# Side-chain recognition between a minibinder and an Smr domain-containing protein

The starting design is a largely helical, 93-residue minibinder set against an Smr domain-containing protein, of which the sequence here may be a single domain.

Target sequence: MTRPDSTGEPPPHRLPVEETIDLHAFAPREVVSVAEEYLEAAARKRYREVRLIHGKGTGAQRAAIRALLARHPLVESYSDAPPEAGGWGSTRVTLKLPRD

Starting binder: NPIRAGLSEETRLVLSGLDDLIEIAKEVKKTTPDKDEAQRLIEMGEEAIRKIEEKGEPIRMFNFAFFYIYRKLERLGGAPLLESIARRLEAAL

Predicted structure:
């Protein structure tokens, strides 16, 4: 039984990609690009639901994130998180996962 | 670094990996046509280190920053330089 390896690259995948990302950790100008890469990584991990934490603020980051989600090929649907999980300061995303 | 001496081994490994990514981003910046993107990756890595070292934020908040910087550097022509980081992280377990 050989260890699993990623085709073409042994990246530092030892650091977990989780089902939630806090986008406050990133500079605003980079948030959309980070979210885009996160959605692809989350789909590769086969997560069906993820949550993007962007905050309430002015609503500008929420709007930018939702524009990305509306056009992203891996996104099946999205909605505000329930109040206990951040409400409209957080967006729940359902991903299209290939069967097989 | 005396700040790092009080941190867990896992945290020190992540910080050391971020140091290496920053140095690679600086080398890539010298040759890439996308110098602004390389500079933003340097700044992202430096900010992650600062938040971990100075504000004590948990490293799991920055796991994806590590992955993101790594992937962007691959696209900017840094793949040969990144091999040494991958090998070192694997050896350290």
């Amino acid at each position: 039984m050989t260890r699993p390896d990623s085709t073409g690259e042994p990246p530092p995948h030892r650091l977990p990609v989780e089902e939630t990302i806090d986008l406050h950790a990133f500079a605003p100008r980079e948030v959309v690009s980070v979210a885009e890469e996160y959605l692809e990584a989350a789909a590769r991990k086969r997560y069906r639901e993820v949550r993007l934490i962007h905050g309430k603020g002015t609503g500008a980051q929420r709007a930018a994130i939702r524009a990305l989600l509306a056009r992203h090929p891996l996104v099946e649907s999205y909605s505000d998180a329930p109040p206990e999980a951040g409400g409209w300061g957080s967006t729940r995303v359902t991903l299209k996962l290939p069967r097989d | 670094n005396p700040i790092r001496a009080g941190l867990s081994e896992e945290t020190r490994l992540v910080l050391s990996g971020l140091d290496d990514l920053i140095e690679i981003a600086k080398e890539v910046k010298k040759t890439t046509p996308d110098k602004d993107e390389a500079q933003r990756l340097i700044e992202m890595g430096e900010e992650a280190i600062r938040k971990i070292e100075e504000k004590g934020e948990p490293i799991r908040m920055f796991n994806f920053a590590f992955f993101y910087i790594y992937r962007k550097l691959e696209r900017l022509g840094g793949a040969p330089l990144l091999e040494s980081i991958a090998r070192r992280l694997e050896a350290a377990l």

The binder's fourth helix lies across the target, placing Phe64 among hydrophobic side chains and Tyr68 and Arg75 against the target helix that bears Ser33 and Glu37. From the binder's third helix, Arg40 and Met44 reach the region of target Phe26, Arg29 and Glu30. All structures here are computed models, and the outcomes are predictions drawn from them, not measurements.

## N63Q

Binder Asn63, in the fourth helix, rests against target Leu15. When glutamine lengthens it by one methylene, predicted binding is essentially unchanged. The binder shifts and Gln63 only grazes Leu15, suggesting that this particular contact matters little. The starting design remains the running best.

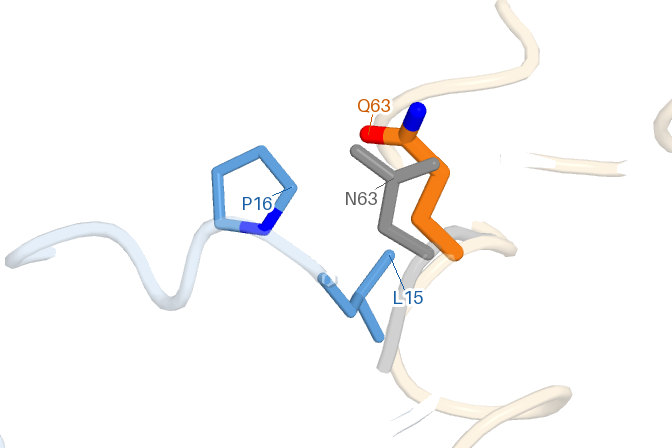
N63Q beside target Leu15 and Pro16, with the old side chain gray, the new one orange and target residues blue. Here and below, any dashes link polar atoms that lie close in one sampled model; only those that persist from model to model count as bonds in the text.

## F64W/L89M

Binder Phe64 sits among target Val17, Ile21, Val34, Glu37 and Tyr38, while Leu89, in the binder's strand, brushes target Pro12. The double mutant is disfavored by the calculation. In a shifted pose, Trp64 trades target Val34 for Ala41, and Met89 finds no lasting partner. The indole may be too bulky, although the two mutations are not separated here.

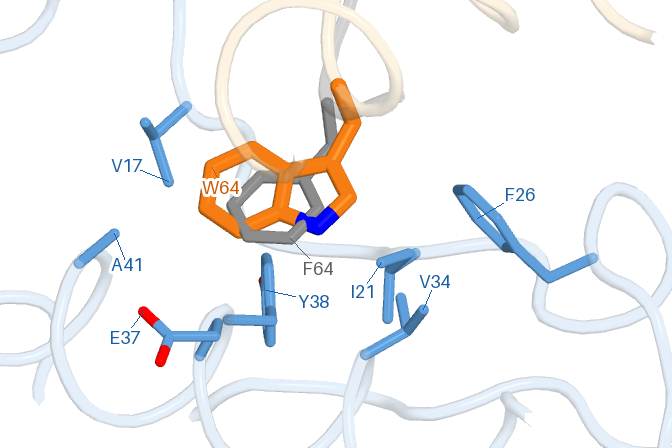
F64W among target Val17, Ile21, Val34, Tyr38 and Ala41.

## F64E/R75N

This mutant puts a carboxylate in place of the Phe64 ring and replaces binder Arg75, which forms a salt bridge with target Glu37. Predicted binding is far weaker, and no reliable arrangement of the complex emerges. Burying a charge among hydrophobic groups and removing an ion pair could both contribute.

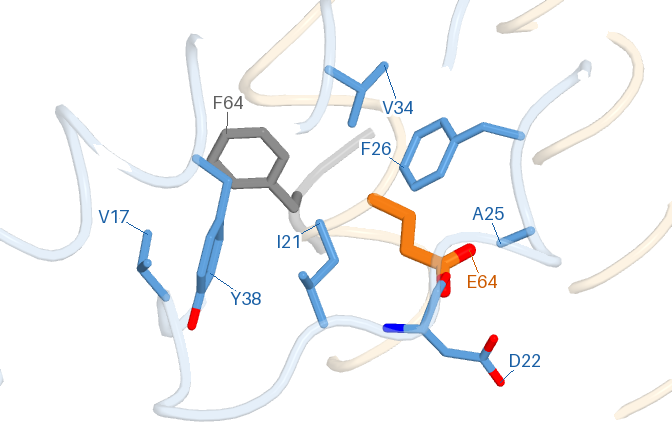
F64E overlaid on the earlier design's pose, near target Val17, Ile21, Val34 and Tyr38.

## R40Y

Binder Arg40 lies against target Arg29 and Glu30, close to both a like and an opposite charge. Tyrosine here is predicted to destabilize the complex greatly. The mutant cannot be placed with confidence, but one reading is that arginine's flexibility and attraction to Glu30 outweigh any repulsion from Arg29.

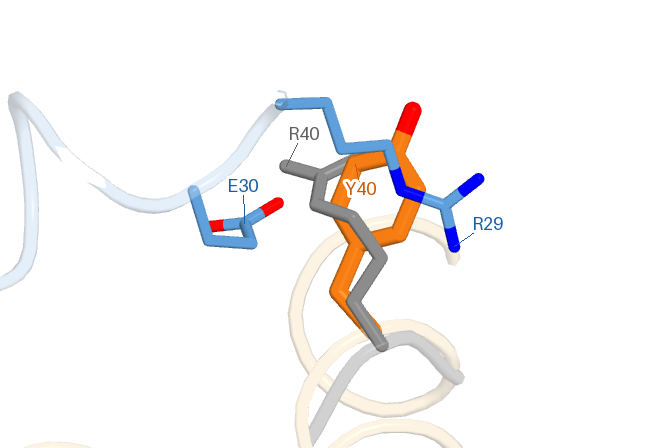
R40Y beside target Arg29 and Glu30.

## Y70F/R71P

In the binder's fourth helix, Tyr70 skims target Pro10 and Pro11, and Arg71 lies near the like charge of target Arg44. Changing them to phenylalanine and proline is predicted to be strongly deleterious, leaving no dependable pose. Proline lacks the amide hydrogen that a helix needs, making it the likelier cause, though neither mutation is tested alone.

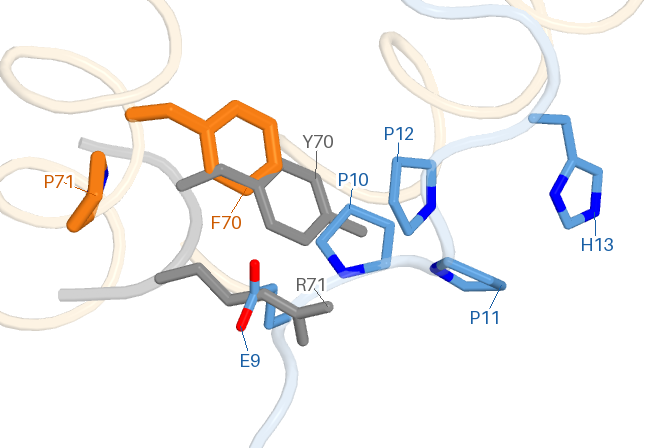
Y70F/R71P with the target segment from Glu9 to His13.

## R60G/A65V

Binder Arg60 makes glancing contact with target Glu18, and Ala65, in the same helix, meets target Phe26. With glycine and valine in their places, predicted binding is reduced. The pose moves: Gly60 has no steady partner, while Val65 keeps Phe26 and binder Met61 joins it there. Glycine may loosen the helix, or valine may fit it poorly.

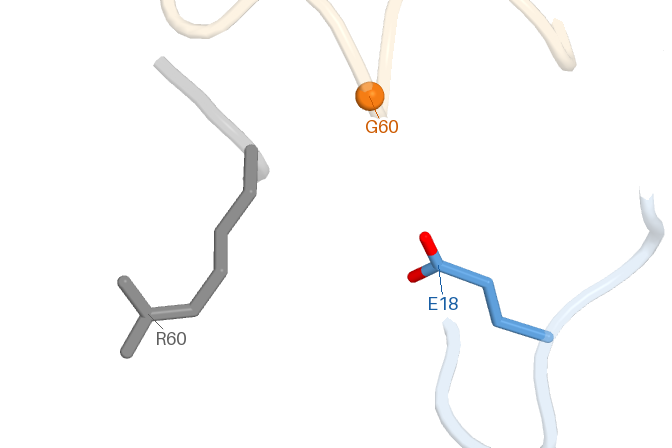
R60G near target Glu18.

## F64T

Small, polar threonine replaces the binder ring that spans target Val17, Ile21, Val34, Glu37 and Tyr38. Predicted binding is weaker. Thr64 reaches only target Ile21 and Phe26, and the binder resettles. Its Phe67 gains target Glu37 and Tyr38 and its Arg71 pairs with Glu37, but its Arg40 and Asn63 lose their packing. The rearrangement apparently cannot make up for an underfilled pocket.

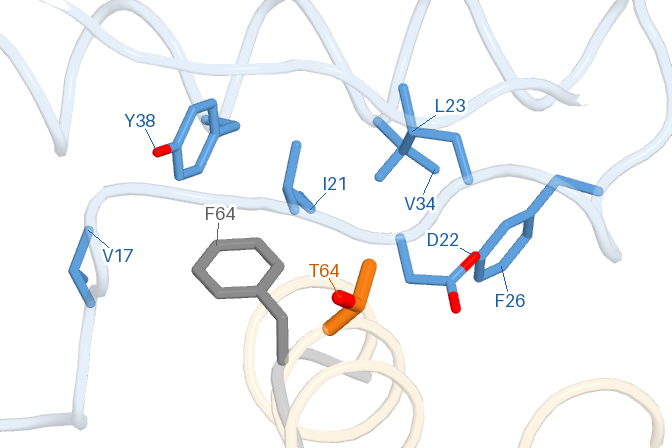
F64T among target Val17, Ile21, Phe26, Val34 and Tyr38.

## F64I/E83A

Isoleucine offers an aliphatic substitute for binder Phe64 in the same pocket, while alanine replaces Glu83, a fifth-helix residue with no regular target contact. The calculation disfavors the pair.

Ile64 retains target Val17, Ile21 and Tyr38 but loses Val34 and Glu37, and Ala83 just reaches target Glu9. The displaced binder gains contacts at target Pro11 and Pro16, yet gives up the hydrogen bond from its Tyr68 to Ser33 and the salt bridge from its Arg75 to Glu37. If position 64 is responsible, shape matters as well as hydrophobicity.

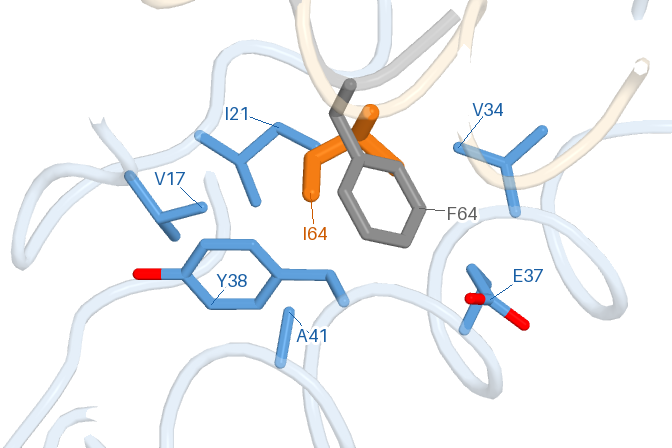
F64I among target Val17, Ile21, Val34, Glu37 and Tyr38.

## F64H/L93Y

Histidine takes the place of binder Phe64 in the hydrophobic pocket, and tyrosine replaces the terminal Leu93, which has no settled partner. Predicted binding is greatly reduced, and the binder's placement becomes uncertain. A smaller, polar ring is probably costly to bury here, though Tyr93 may share the responsibility.

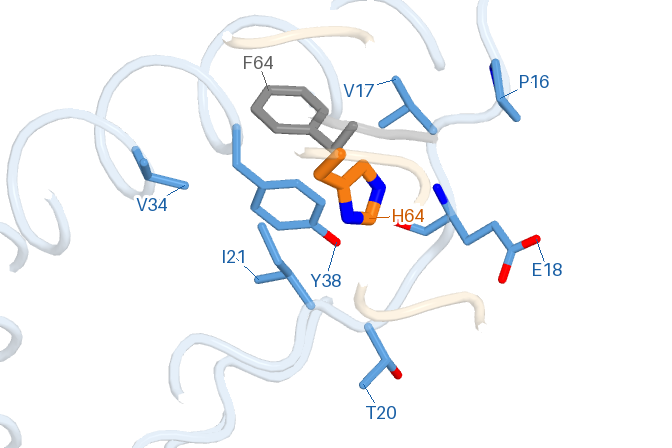
F64H near target Val17, Ile21, Val34 and Tyr38.

## F64W

Tryptophan now replaces binder Phe64 on its own, enlarging the ring between target Val17, Ile21, Val34 and Tyr38. The mutation is predicted to be deleterious and yields no trustworthy pose. Tryptophan thus carries a penalty even without L89M, consistent with a pocket that matches the size and nonpolar character of a phenyl ring.

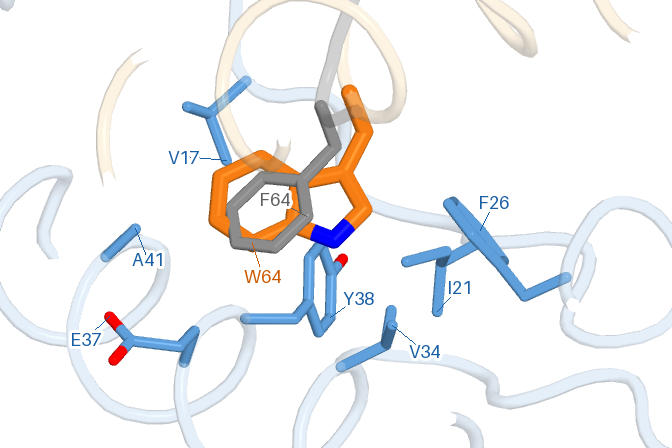
F64W with target Val17, Ile21, Phe26, Val34 and Tyr38.

## Y68S

Binder Tyr68 hydrogen-bonds to target Ser33 and lies along Ser33, Val34 and Glu37. Shortening it to serine is strongly disfavored by the calculation, with no well-defined complex. Serine keeps a hydroxyl, but presumably can neither reach Ser33 nor cover the helix surface as the ring does.

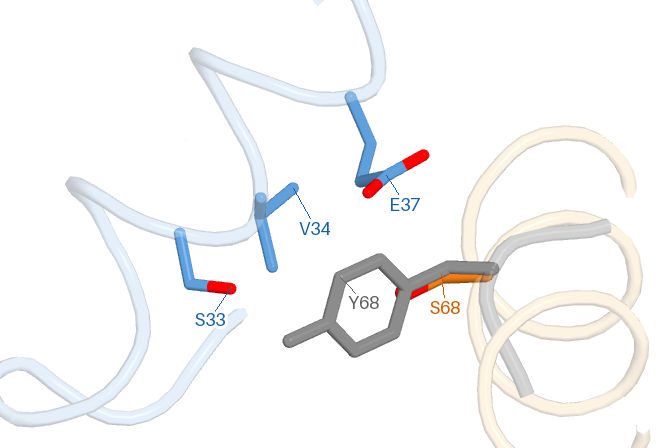
Y68S overlaid on the earlier design's pose, beside target Ser33, Val34 and Glu37.

## A65V

Binder Ala65, which touches target Phe26, becomes valine with no accompanying change. The mutation is predicted to be about neutral. Val65 still meets Phe26, and as the binder shifts, its Phe67 gains target Pro12 and its Asn63 leaves target Leu15. This tolerance suggests that the cost of R60G/A65V comes from the glycine or from the combination. The running best is still the starting design.

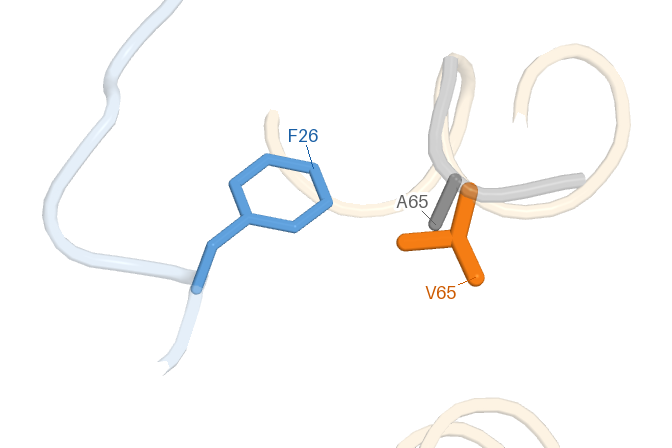
A65V beside target Phe26.

## K51R

Lys51, in the binder's third helix, lightly touches target His24 and Ala25. Arginine, which keeps the charge, is predicted to stabilize the complex, and this mutant becomes the running best.

Arg51 hydrogen-bonds to the backbone of both target residues. In the adjusted pose, binder Phe64 adds target Phe26 and binder Phe67 adds target Val17, while binder Asn63 releases Leu15. The longer reach and multiple donors of the guanidinium group probably allow bonds that lysine misses.

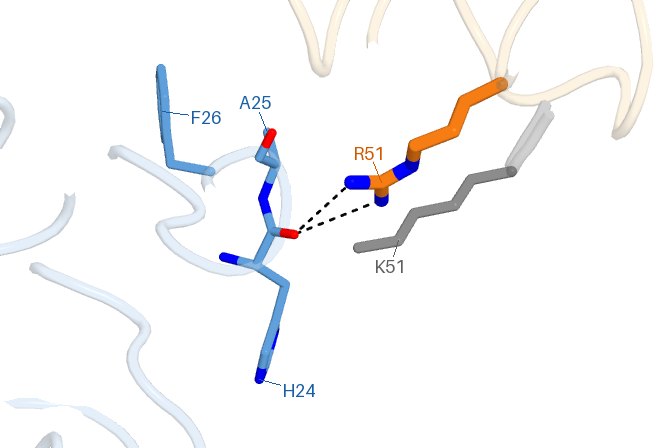
K51R beside target His24, Ala25 and Phe26.

## R51Q

Glutamine substitutes a shorter, neutral amide for the binder arginine bonded to the backbone of target His24 and Ala25. Predicted binding is weaker than for the running best, so Arg51 stays. Gln51 merely brushes Ala25 and binder Phe64 loses target Phe26, although new contacts form at target Pro11 and Arg14. As lysine also falls short, arginine's reach and bonding geometry seem to matter beyond its charge.

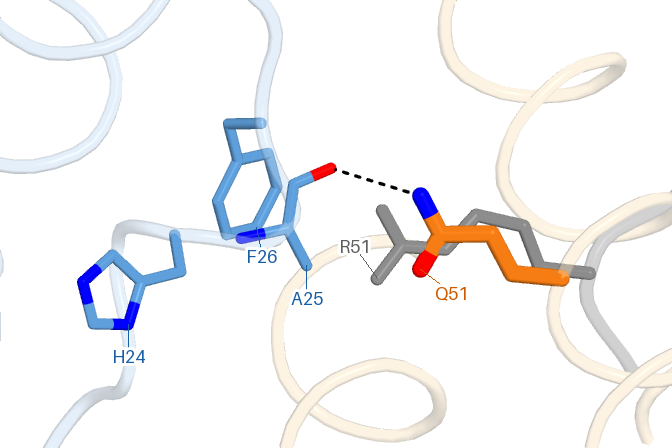
R51Q beside target His24, Ala25 and Phe26.

## A92D

Ala92, in the binder's terminal loop, has no consistent contact with the target. With aspartate there, predicted binding is improved, and A92D joins K51R in the running best.

Asp92 nestles against target Pro16, Val17 and Lys45, forming a hydrogen bond to the Val17 backbone and a salt bridge with Lys45. The accompanying shift brings binder Met61 to target His24 and returns binder Asn63 to target Leu15. A short carboxylate appears well suited to anchoring the tail between a backbone amide and a positive charge.

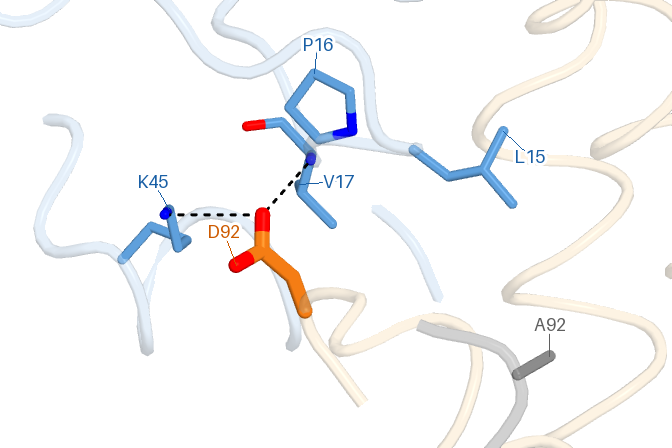
A92D near target Leu15, Pro16, Val17 and Lys45, with the earlier binder overlaid on the mutant's pose.

## F67I/L89F

Binder Phe67 rests on target Val17 and Ala41, while binder Leu89 now sits at the fringe of target Arg14 and Leu15. The mutant removes a ring from the helix and adds one to the strand. The pair is predicted to be beneficial and is carried forward.

Ile67 and Phe89 both meet target Leu15, and Phe89 also covers target His13. Binder Val14 and Ala91 gain His13 and Leu15 respectively, and binder Arg71 forms a salt bridge with target Glu37. Closer enclosure of Leu15 may explain the gain, but neither mutation can be credited alone.

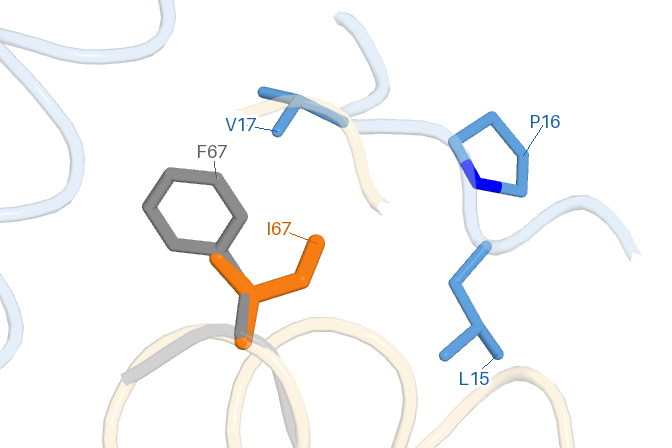
F67I near target Leu15, Pro16 and Val17, with the earlier binder overlaid on the mutant's pose.

## K51R/F67I/L89F/A92D

The best design overall carries these four mutations. Its predicted binding is far stronger than that of the start, and its interface is modeled with confidence.

Final binder: NPIRAGLSEETRLVLSGLDDLIEIAKEVKKTTPDKDEAQRLIEMGEEAIRRIEEKGEPIRMFNFAFIYIYRKLERLGGAPLLESIARRFEADL

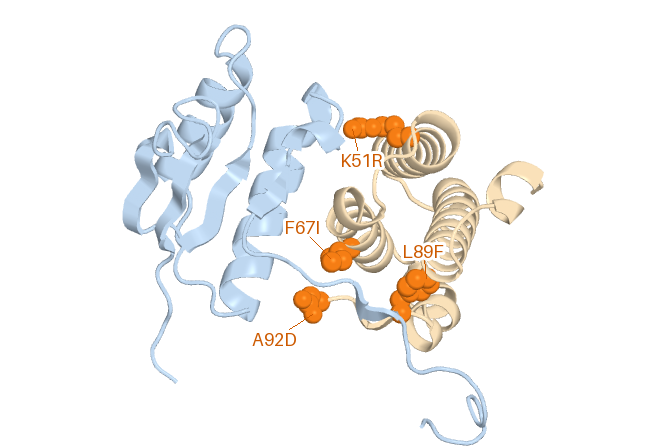
The whole final complex, with the target pale blue, the binder pale orange and the K51R/F67I/L89F/A92D side chains as orange spheres.

## What the target asks of a binder

At the center, the predictions favor phenylalanine at binder position 64, filling the pocket of target Val17, Ile21, Val34 and Tyr38, and tyrosine at 68, reaching target Ser33. On one flank they favor arginine at 51, for the backbone of target His24 and Ala25, and at 40, which pairs with target Glu30 in the final model. Binder Arg71 and Arg75 both pair with target Glu37, though their separate contributions are untested.

On the other flank, binder Arg88, Glu90 and Asp92 form backbone-to-backbone hydrogen bonds along target His13 and Leu15. Here the predictions favor aspartate at 92, facing target Lys45, and the hydrophobic combination of Ile67 and Phe89 around target Leu15.

Glutamine at binder position 63 and valine at 65 are tolerated. The calculations argue against larger, smaller or polar replacements for Phe64, serine at 68, tyrosine at 40 and glutamine at 51. Less certainly, since each comes with a second mutation, they also argue against putting proline or glycine into the fourth helix.